# Fitting a minibinder to a DinB-like protein

How can one small protein satisfy a surface that mixes greasy aromatic rings with histidines, serines and charged side chains? This site, on a bacterial DinB-like domain-containing protein, poses that problem across both helices and loops. All structures and binding effects here are computed, and none comes from an experiment.

Target: MTQRQADEFLFRIDQLTVDHKPSFGKMNVHQMVCHCTDFFRMAKGTKKAKEYGVVNQDTIKSLAKAGKPTPTPKGFGQVEGDGTKPTDFEKDRGILKDSLLEFSKLPIDFDFAPHPYFGEMKYSAWTSLAAYHMNHHLEQFNV

Starting binder, 67 residues: SEMEELLAELTDEEQDEFLEIVFELFPRMFGDAMAPEEISPEGKAEFIRKVLPRLREFVERVRRRRQ

Predicted complex (target, then binder):
């Protein structure tokens, strides 16, 4: 991600207000801000989805047979997942901006965490995913 | 996995080129899949089913390009 791309995203993030409405999806604008921050945490490996299969099919079957609740693998979802929960909009928006800026300054040889679906990816692939994800959610809220 | 092995054959620039192709083919999936709400075996299988054939085609094209 270039500094020019990062600056353009920072400007668009600054246009967000707590009253923005989505064109699609279930998240409100505050949840979207926290969700985007979690993407950058995932990329650096500082927040991991619970996809580590701590519950496999055999375990699920065993719990179901015992009449016990079965855990659902959780991702970064705001509605049903382990996404970082909203606190204060201005604070959380500031954290997103800091996370984006920090990501834009990562060195080309940064050791990214594996992506939950792709696995290991190199710098340009990670930066393209970051830009795509950020743009997707900014467009979701018409900024 | 085959996905990881094929990606490992690609340079940094080639991995980026591949992602541009998949973004155009599956725009909704990648918007939602980049930080997926659930990391389930079913969701991963669906992602692989859609993406892996395209990755195979792309890697073959890159191999020919290098000859």
């Amino acid at each position: 991600m270039t500094q020019r791309q990062a600056d353009e995203f920072l400007f668009r993030i600054d246009q967000l207000t707590v009253d923005h409405k989505p064109s699609f999806g279930k998240m409100n604008v505050h949840q979207m801000v926290c969700h985007c921050t979690d993407f950058f945490r995932m990329a650096k490996g500082t927040k991991k989805a619970k996809e580590y299969g701590v519950v496999n099919q055999d375990t699920i079957k065993s719990l179901a047979k015992a009449g016990k609740p079965t855990p659902t693998p959780k991702g970064f979802g705001q509605v049903e997942g382990d996404g970082t929960k909203p606190t204060d909009f201005e604070k959380d928006r500031g954290i997103l901006k800091d996370s984006l800026l920090e990501f834009s300054k990562l060195p080309i040889d940064f050791d990214f965490a594996p992506h939950p679906y792709f696995g290991e990816m190199k710098y340009s692939a990670w930066t393209s995913l970051a830009a795509y994800h950020m743009n997707h959610h900014l467009e979701q809220f018409n900024v | 996995s085959e996905m990881e092995e094929l990606l490992a054959e690609l340079t940094d620039e080639e991995q980026d080129e591949f992602l541009e192709i998949v973004f155009e083919l599956f725009p909704r999936m990648f918007g939602d899949a980049m930080a997926p709400e659930e990391i389930s075996p079913e969701g991963k299988a669906e992602f692989i089913r859609k993406v892996l054939p395209r990755l195979r085609e792309f890697v073959e094209r890159v191999r020919r390009r290098r000859q």

Each trial applies swaps to the parent, the best binder so far, and is compared with it.

## The second helix and its neighbors

Problem 1. Is binding impaired by proline 27 to glycine with lysine 44 to arginine?

Solution. Yes, severely, by prediction. The parent's loop residue Pro27 hydrogen-bonds through its backbone to target Tyr132, while Lys44, in helix 4, rests against target Tyr117. The variant cannot be placed reliably. Losing proline's rigid ring may loosen the loop, though neither swap is tested alone.

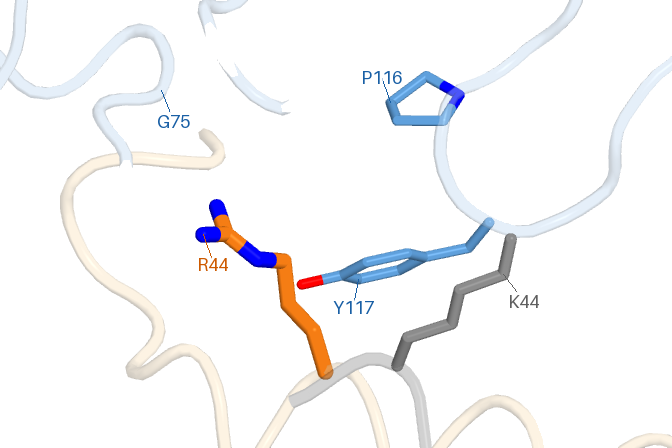
Lysine 44 to arginine, overlaid on the parent's pose near target Pro116 and Tyr117, with the old side chain gray, the new orange and target residues blue. Each close-up shows one of several predicted models, with close polar atoms joined by dashes; only those that persist from model to model count as bonds in the text.

Problem 2. Is binding diminished in the variant with aspartate 16 to glutamate and methionine 34 to leucine?

Solution. No, it is predicted to be enhanced. In helix 3, Leu34 gives up target Phe39, keeps Leu129 and His133, and adds Tyr132 and a backbone hydrogen bond to His115. Branched leucine may suit this pocket, offsetting the hydrogen bond to target Ser128 lost at position 16 in helix 2. Both swaps carry forward.

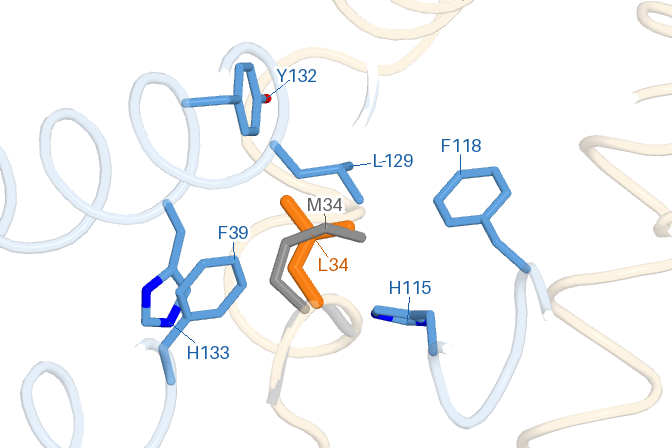
Methionine 34 to leucine among target Phe39, His115, Leu129, Tyr132 and His133.

Problem 3. True or false: glutamine 15 to valine with arginine 28 to methionine would cost the binder some binding.

Solution. True, the predicted loss is large, with no dependable pose. Gln15, in helix 2, hydrogen-bonds to the backbone of target Lys122, which valine's side chain cannot do. Arg28, in helix 3, only grazes the parent's target site, so position 15 is the likelier cause.

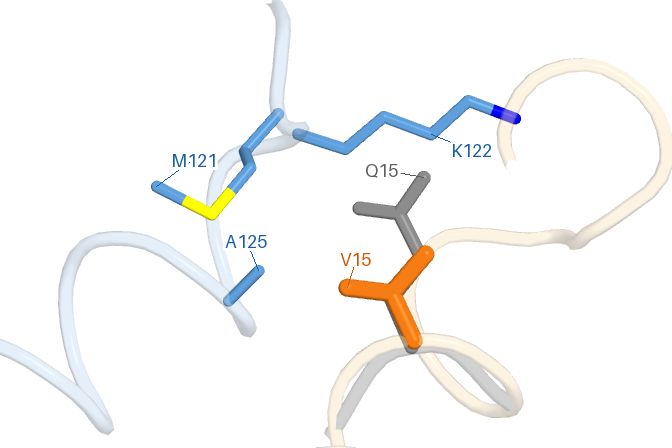
Glutamine 15 to valine, overlaid on the parent's pose beside target Met121 and Lys122.

Problem 4. In short, what is the expected effect of leucine 7 to lysine with aspartate 12 to tryptophan?

Solution. Binding is expected to fall sharply, and the pose is uncertain. Leu7, in helix 1, lies against target Phe118. Asp12, in helix 2, hydrogen-bonds to target Ser124 and the Tyr123 backbone. A charge on the greasy contact or a bulky ring in the polar one could be responsible.

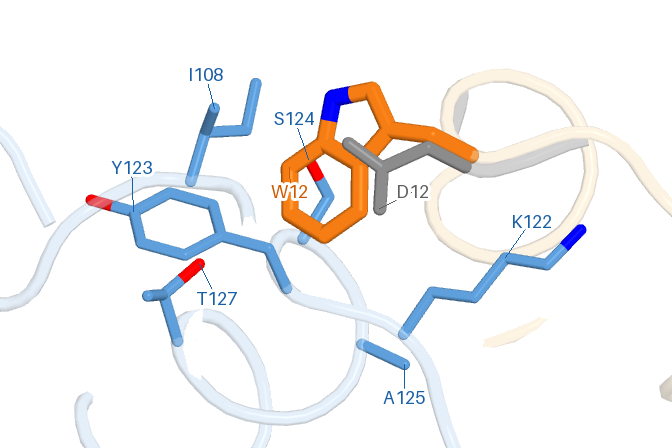
Aspartate 12 to tryptophan, overlaid on the parent's pose near target Lys122, Tyr123 and Ser124.

Problem 5. Is aspartate 12 to tyrosine, with glutamine 15 to glutamate and phenylalanine 23 to tryptophan, a predicted improvement?

Solution. No, a long step backward, without a trustworthy pose. All three sit in helix 2. Position 12 loses its carboxylate, position 15 loses its hydrogen-bond donor, and tryptophan may crowd target Ser128, Leu129 and Tyr132, where Phe23 fits.

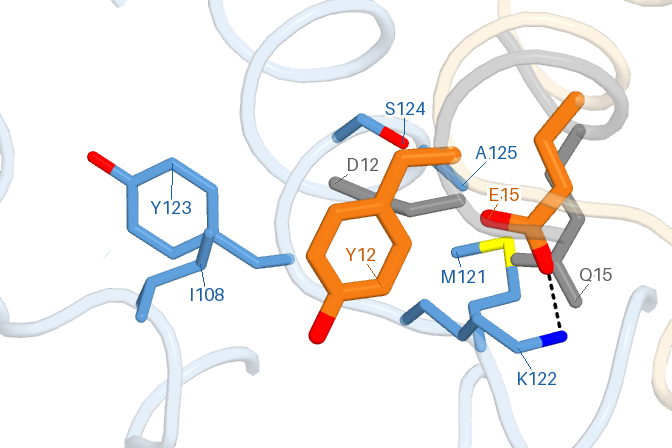
Aspartate 12 to tyrosine and glutamine 15 to glutamate near target Lys122, Tyr123 and Ser124.

## The fourth helix and the loop before it

Problem 6. Could glutamate 16 to glutamine with phenylalanine 47 to valine give a tighter hold?

Solution. No, the modelled hold is much looser. Gln16 still meets target Ser124. In helix 4, however, Phe47 spans target Tyr117 and Phe118, whereas little valine reaches only Tyr117. The lost aromatic contact plausibly matters.

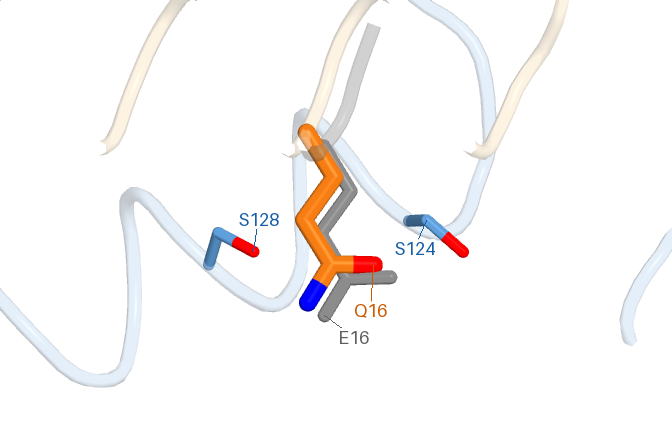
Glutamate 16 to glutamine beside target Ser124 and Ser128.

Problem 7. Is binding impaired by methionine 3 to isoleucine, glutamate 4 to arginine and isoleucine 39 to proline?

Solution. Yes, heavily, in the model. In helix 1, Ile3 keeps target Phe118, but Arg4 leaves Gly119. The loop's Ile39 nestles against target Ala49, Gly75 and Pro116 and bonds backbone to backbone with Pro73. Proline, which lacks a backbone NH, merely skims the surface.

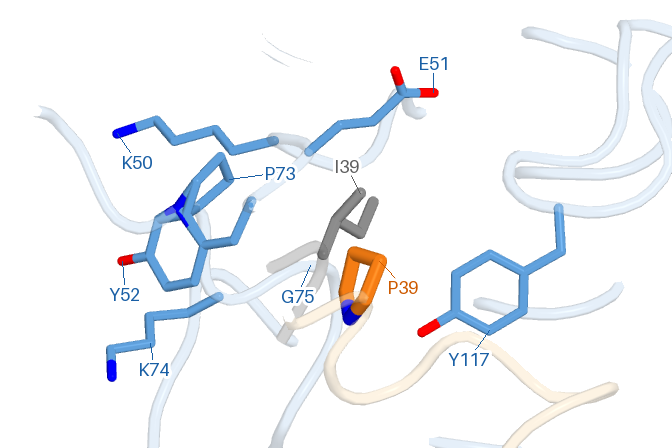
Isoleucine 39 to proline near target Tyr52, Pro73, Gly75 and Tyr117.

Problem 8. Is binding diminished with glutamine 15 to aspartate and glutamate 38 to glycine?

Solution. Yes, greatly, by prediction, and no pose is convincing. Aspartate cannot donate Gln15's hydrogen bond. Glycine may also slacken the loop where Glu38 touches target Thr72 and bonds through its backbone to Tyr117.

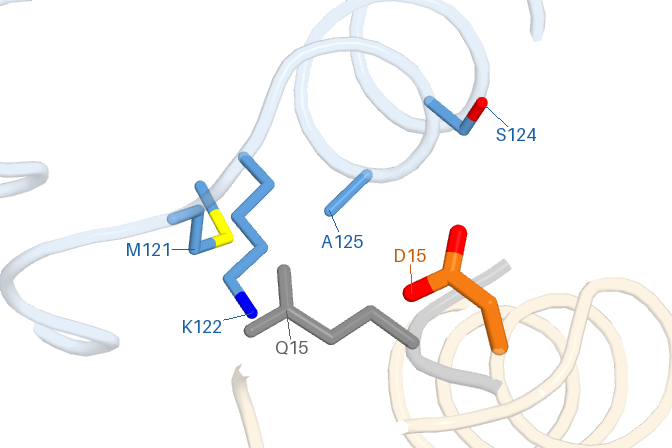
Glutamine 15 to aspartate, overlaid on the parent's pose near target Met121 and Lys122.

Problem 9. True or false: glutamine 15 to aspartate, proline 27 to tyrosine and valine 51 to phenylalanine would cost binding.

Solution. True, much is predicted to be lost, and placement is unreliable. Pro27 and helix 4's Val51 only brush target Tyr132 and Phe118, respectively. The new rings may not fit, but the missing donor at position 15 could suffice.

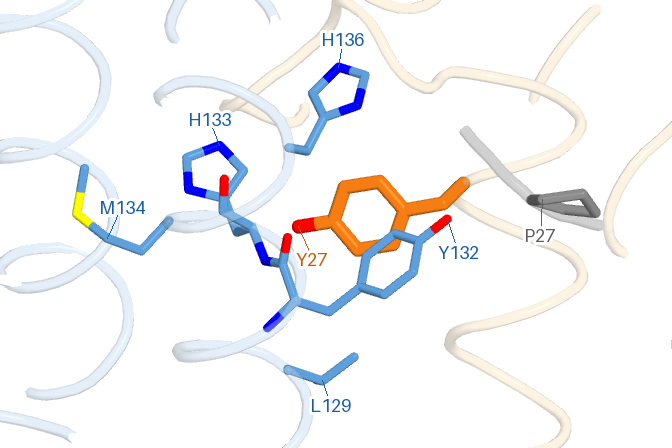
Proline 27 to tyrosine, overlaid on the parent's pose near target Tyr132, His133 and His136.

Problem 10. What is the expected effect of phenylalanine 23 to aspartate, glutamate 38 to valine and phenylalanine 47 to tyrosine?

Solution. A steep drop in binding is expected, with no credible pose. Both phenylalanines cover largely nonpolar target surface, where burying a charge or hydroxyl is probably costly. Valine's share is unknown.

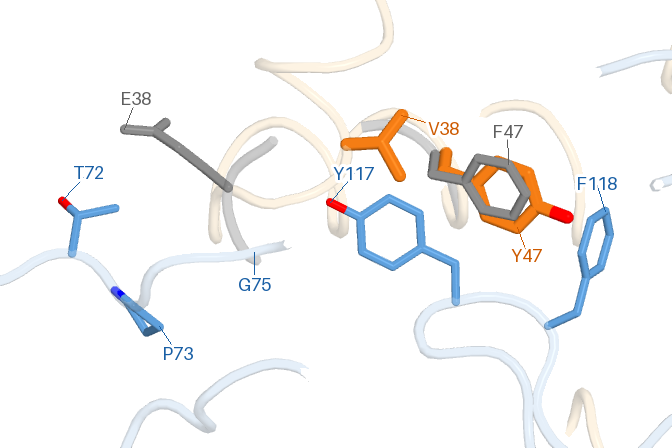
Glutamate 38 to valine and phenylalanine 47 to tyrosine, overlaid on the parent's pose near target Thr72, Tyr117 and Phe118.

Problem 11. Is glutamate 37 to arginine with glutamate 38 to arginine predicted to improve on the parent?

Solution. No, a step backward. Arg37 trades target Gly75 and Gly77 for Met27 and His35, while Arg38 trades Thr72 and Tyr117 for Tyr52 and Gly81. The charge-reversed loop loses several backbone hydrogen bonds, and its new contacts apparently do not compensate.

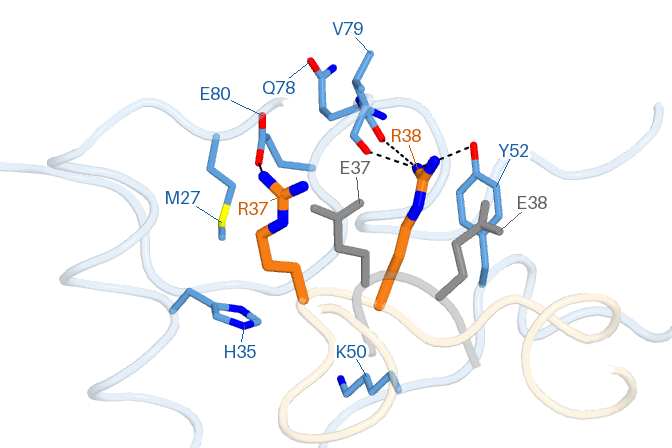
Glutamates 37 and 38 to arginine near target Met27, His35 and Tyr52.

## Around the target's aromatic rings

Problem 12. Could threonine 11 to glutamine, glutamate 16 to leucine and phenylalanine 47 to tryptophan tighten the hold?

Solution. No, it is predicted to be far looser, and the pose is doubtful. The loop's Thr11 hardly reaches target Lys122. Leucine puts grease beside target Ser124, and tryptophan may match the Tyr117 and Phe118 surface less well than phenylalanine.

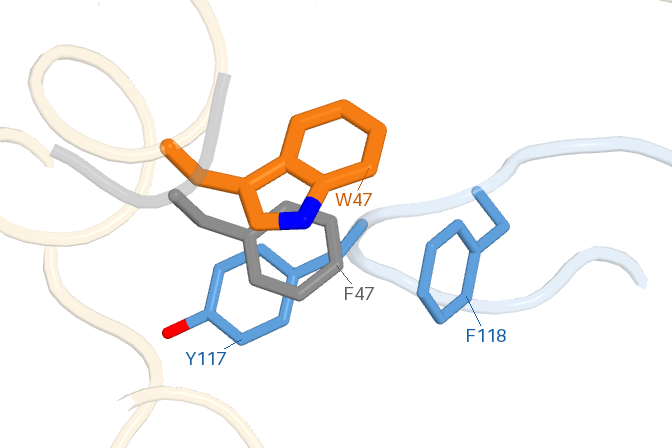
Phenylalanine 47 to tryptophan beside target Tyr117 and Phe118.

Problem 13. Is binding impaired by glutamate 4 to lysine with phenylalanine 23 to tyrosine?

Solution. Yes, predicted binding suffers badly. Lys4 eases away from target Gly119, and Tyr23 keeps Tyr132 but loses Ser128 and Leu129. Even one added hydroxyl may unseat this ring.

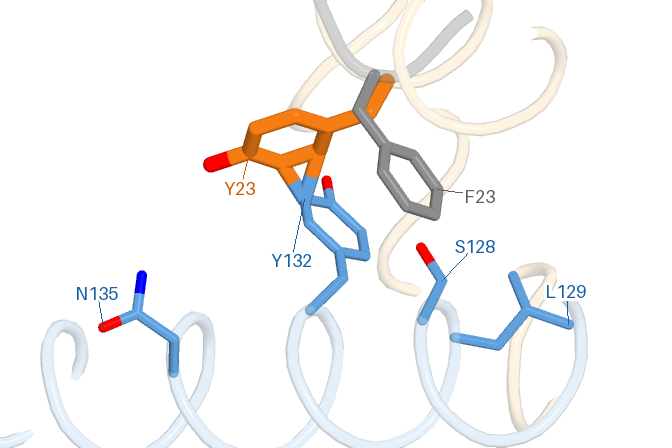
Phenylalanine 23 to tyrosine near target Ser128, Leu129 and Tyr132.

Problem 14. Is binding diminished with proline 36 to phenylalanine and phenylalanine 47 to methionine?

Solution. Yes, drastically, by computation, with no settled pose. The loop's Pro36 lies against target Tyr117 and shares a backbone hydrogen bond with Phe76. Replacing it may distort the loop, while methionine lacks Phe47's flat face.

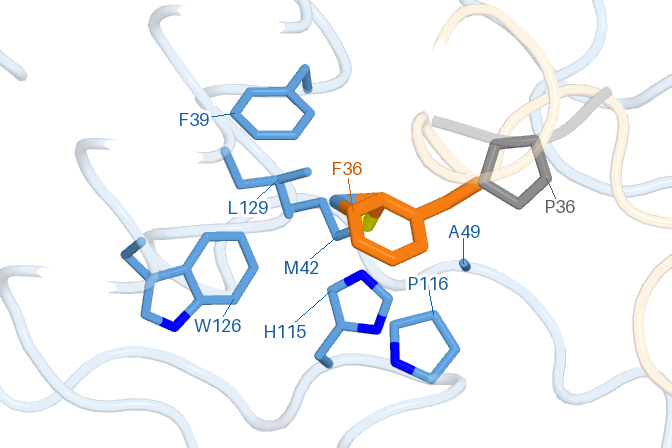
Proline 36 to phenylalanine near target Phe39, His115 and Pro116.

## The polar edges and nearby packing

Problem 15. True or false: aspartate 12 to glutamate, leucine 19 to methionine and phenylalanine 30 to leucine would cost binding.

Solution. False, predicted binding stays about level. Glu12 preserves the hydrogen bonds to target Tyr123 and Ser124, and helix 2's Met19 keeps Phe118, Ala125 and Leu129. Helix 3's Leu30 gains packing on target Phe118 and Tyr132, while some loop contacts vanish. Similar chemistry seems tolerated, but the parent stays.

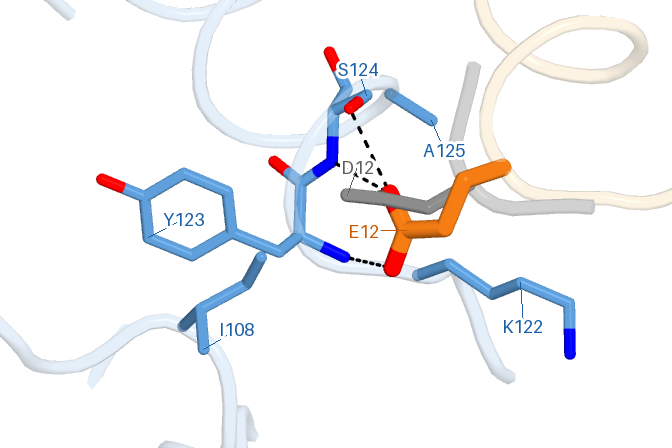
Aspartate 12 to glutamate beside target Lys122, Tyr123 and Ser124.

Problem 16. What is the expected effect of glutamate 4 to glutamine, glutamate 24 to aspartate and alanine 35 to glycine?

Solution. Binding is expected to diminish. Gln4 retains target Gly119, and position 24 makes no lasting contact either way. Without Ala35's methyl, the loop loses its packing on target Phe39 and His133, and neighboring Leu34 loses contacts too, suggesting that this methyl matters.

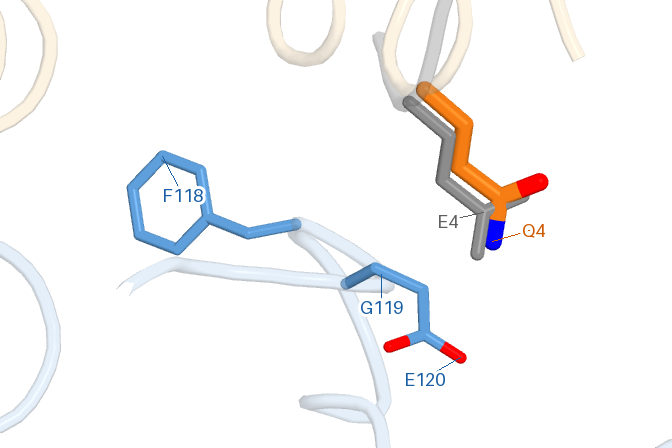
Glutamate 4 to glutamine near target Phe118, Gly119 and Glu120.

Problem 17. Is leucine 7 to methionine, with glutamate 37 to aspartate and lysine 44 to arginine, a predicted improvement?

Solution. Yes, an improvement. Met7 adds target Met121 to Phe118. Asp37 leaves target Gly75 and Gly77 to hydrogen-bond with His35 and touch Phe76. Arg44 keeps target Tyr117 and gains a salt bridge to Glu51. Any of these may help, and all three carry forward. Arg44's presence here points to the glycine as trial 1's likelier problem.

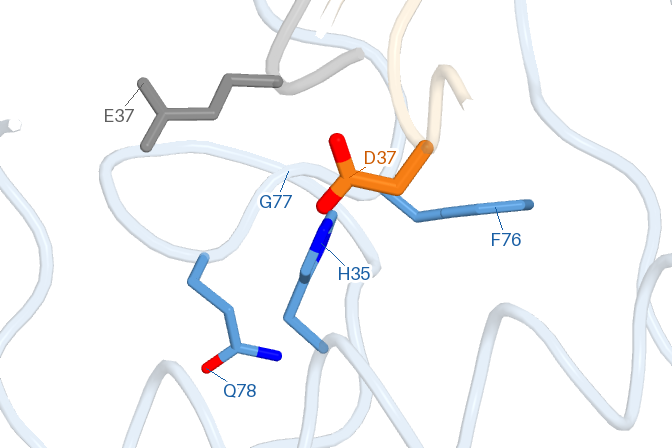
Glutamate 37 to aspartate near target His35 and Phe76, with the old binder overlaid on the new pose.

Problem 18. Could phenylalanine 23 to glutamine, isoleucine 39 to proline and proline 41 to threonine tighten the hold?

Solution. No, the predicted hold is far looser, and the binder shifts. Gln23 retains only target Tyr132, and helix 4's position 41 loses its faint touch on Tyr52. Pro39 moves to target Pro73 and Lys74, forfeiting isoleucine's packing and backbone bonds to Lys50 and Tyr52.

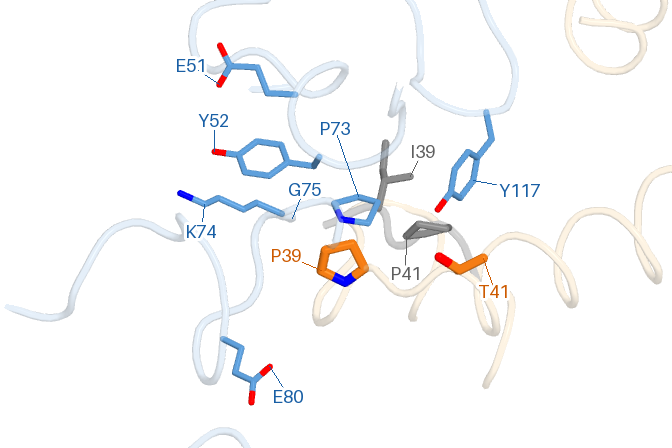
Isoleucine 39 to proline and proline 41 to threonine near target Tyr52, Pro73 and Lys74.

## What the site asks of a binder

The best design comes from trial 17 and is predicted to be far better than the start. It carries Met7, Glu16, Leu34, Asp37 and Arg44.

Final binder: SEMEELMAELTDEEQEEFLEIVFELFPRMFGDALAPDEISPEGRAEFIRKVLPRLREFVERVRRRRQ

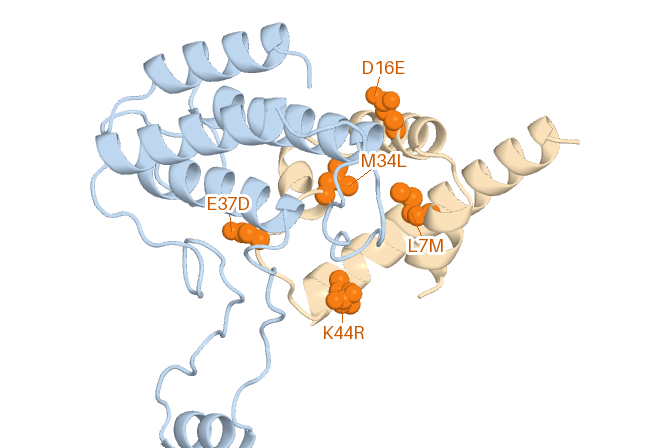
The final complex, with the target pale blue, the binder pale orange and side chains that differ from the start as orange spheres.

The predictions favor a nonpolar center. Binder Met7, Leu19 and Phe47 gather around target Phe118, Phe23 covers target Leu129 and Tyr132, and Leu34 also meets Tyr132. In the binder's loop, Ala35 fits against target Phe39 and His133, while Pro36 and Ile39 pack on target Pro116 and Tyr117.

Around that center they favor matched polar groups: an acid at binder position 12 for target Ser124, Gln15 for the target backbone, Asp37 for target His35, and Arg44 for target Glu51.

They disfavor replacing Phe23, Phe47 or Gln15, putting rings at position 12, proline at 39 or arginines at 37 and 38, and introducing glycine into the loops. Because every trial combines swaps, these preferences remain inferences.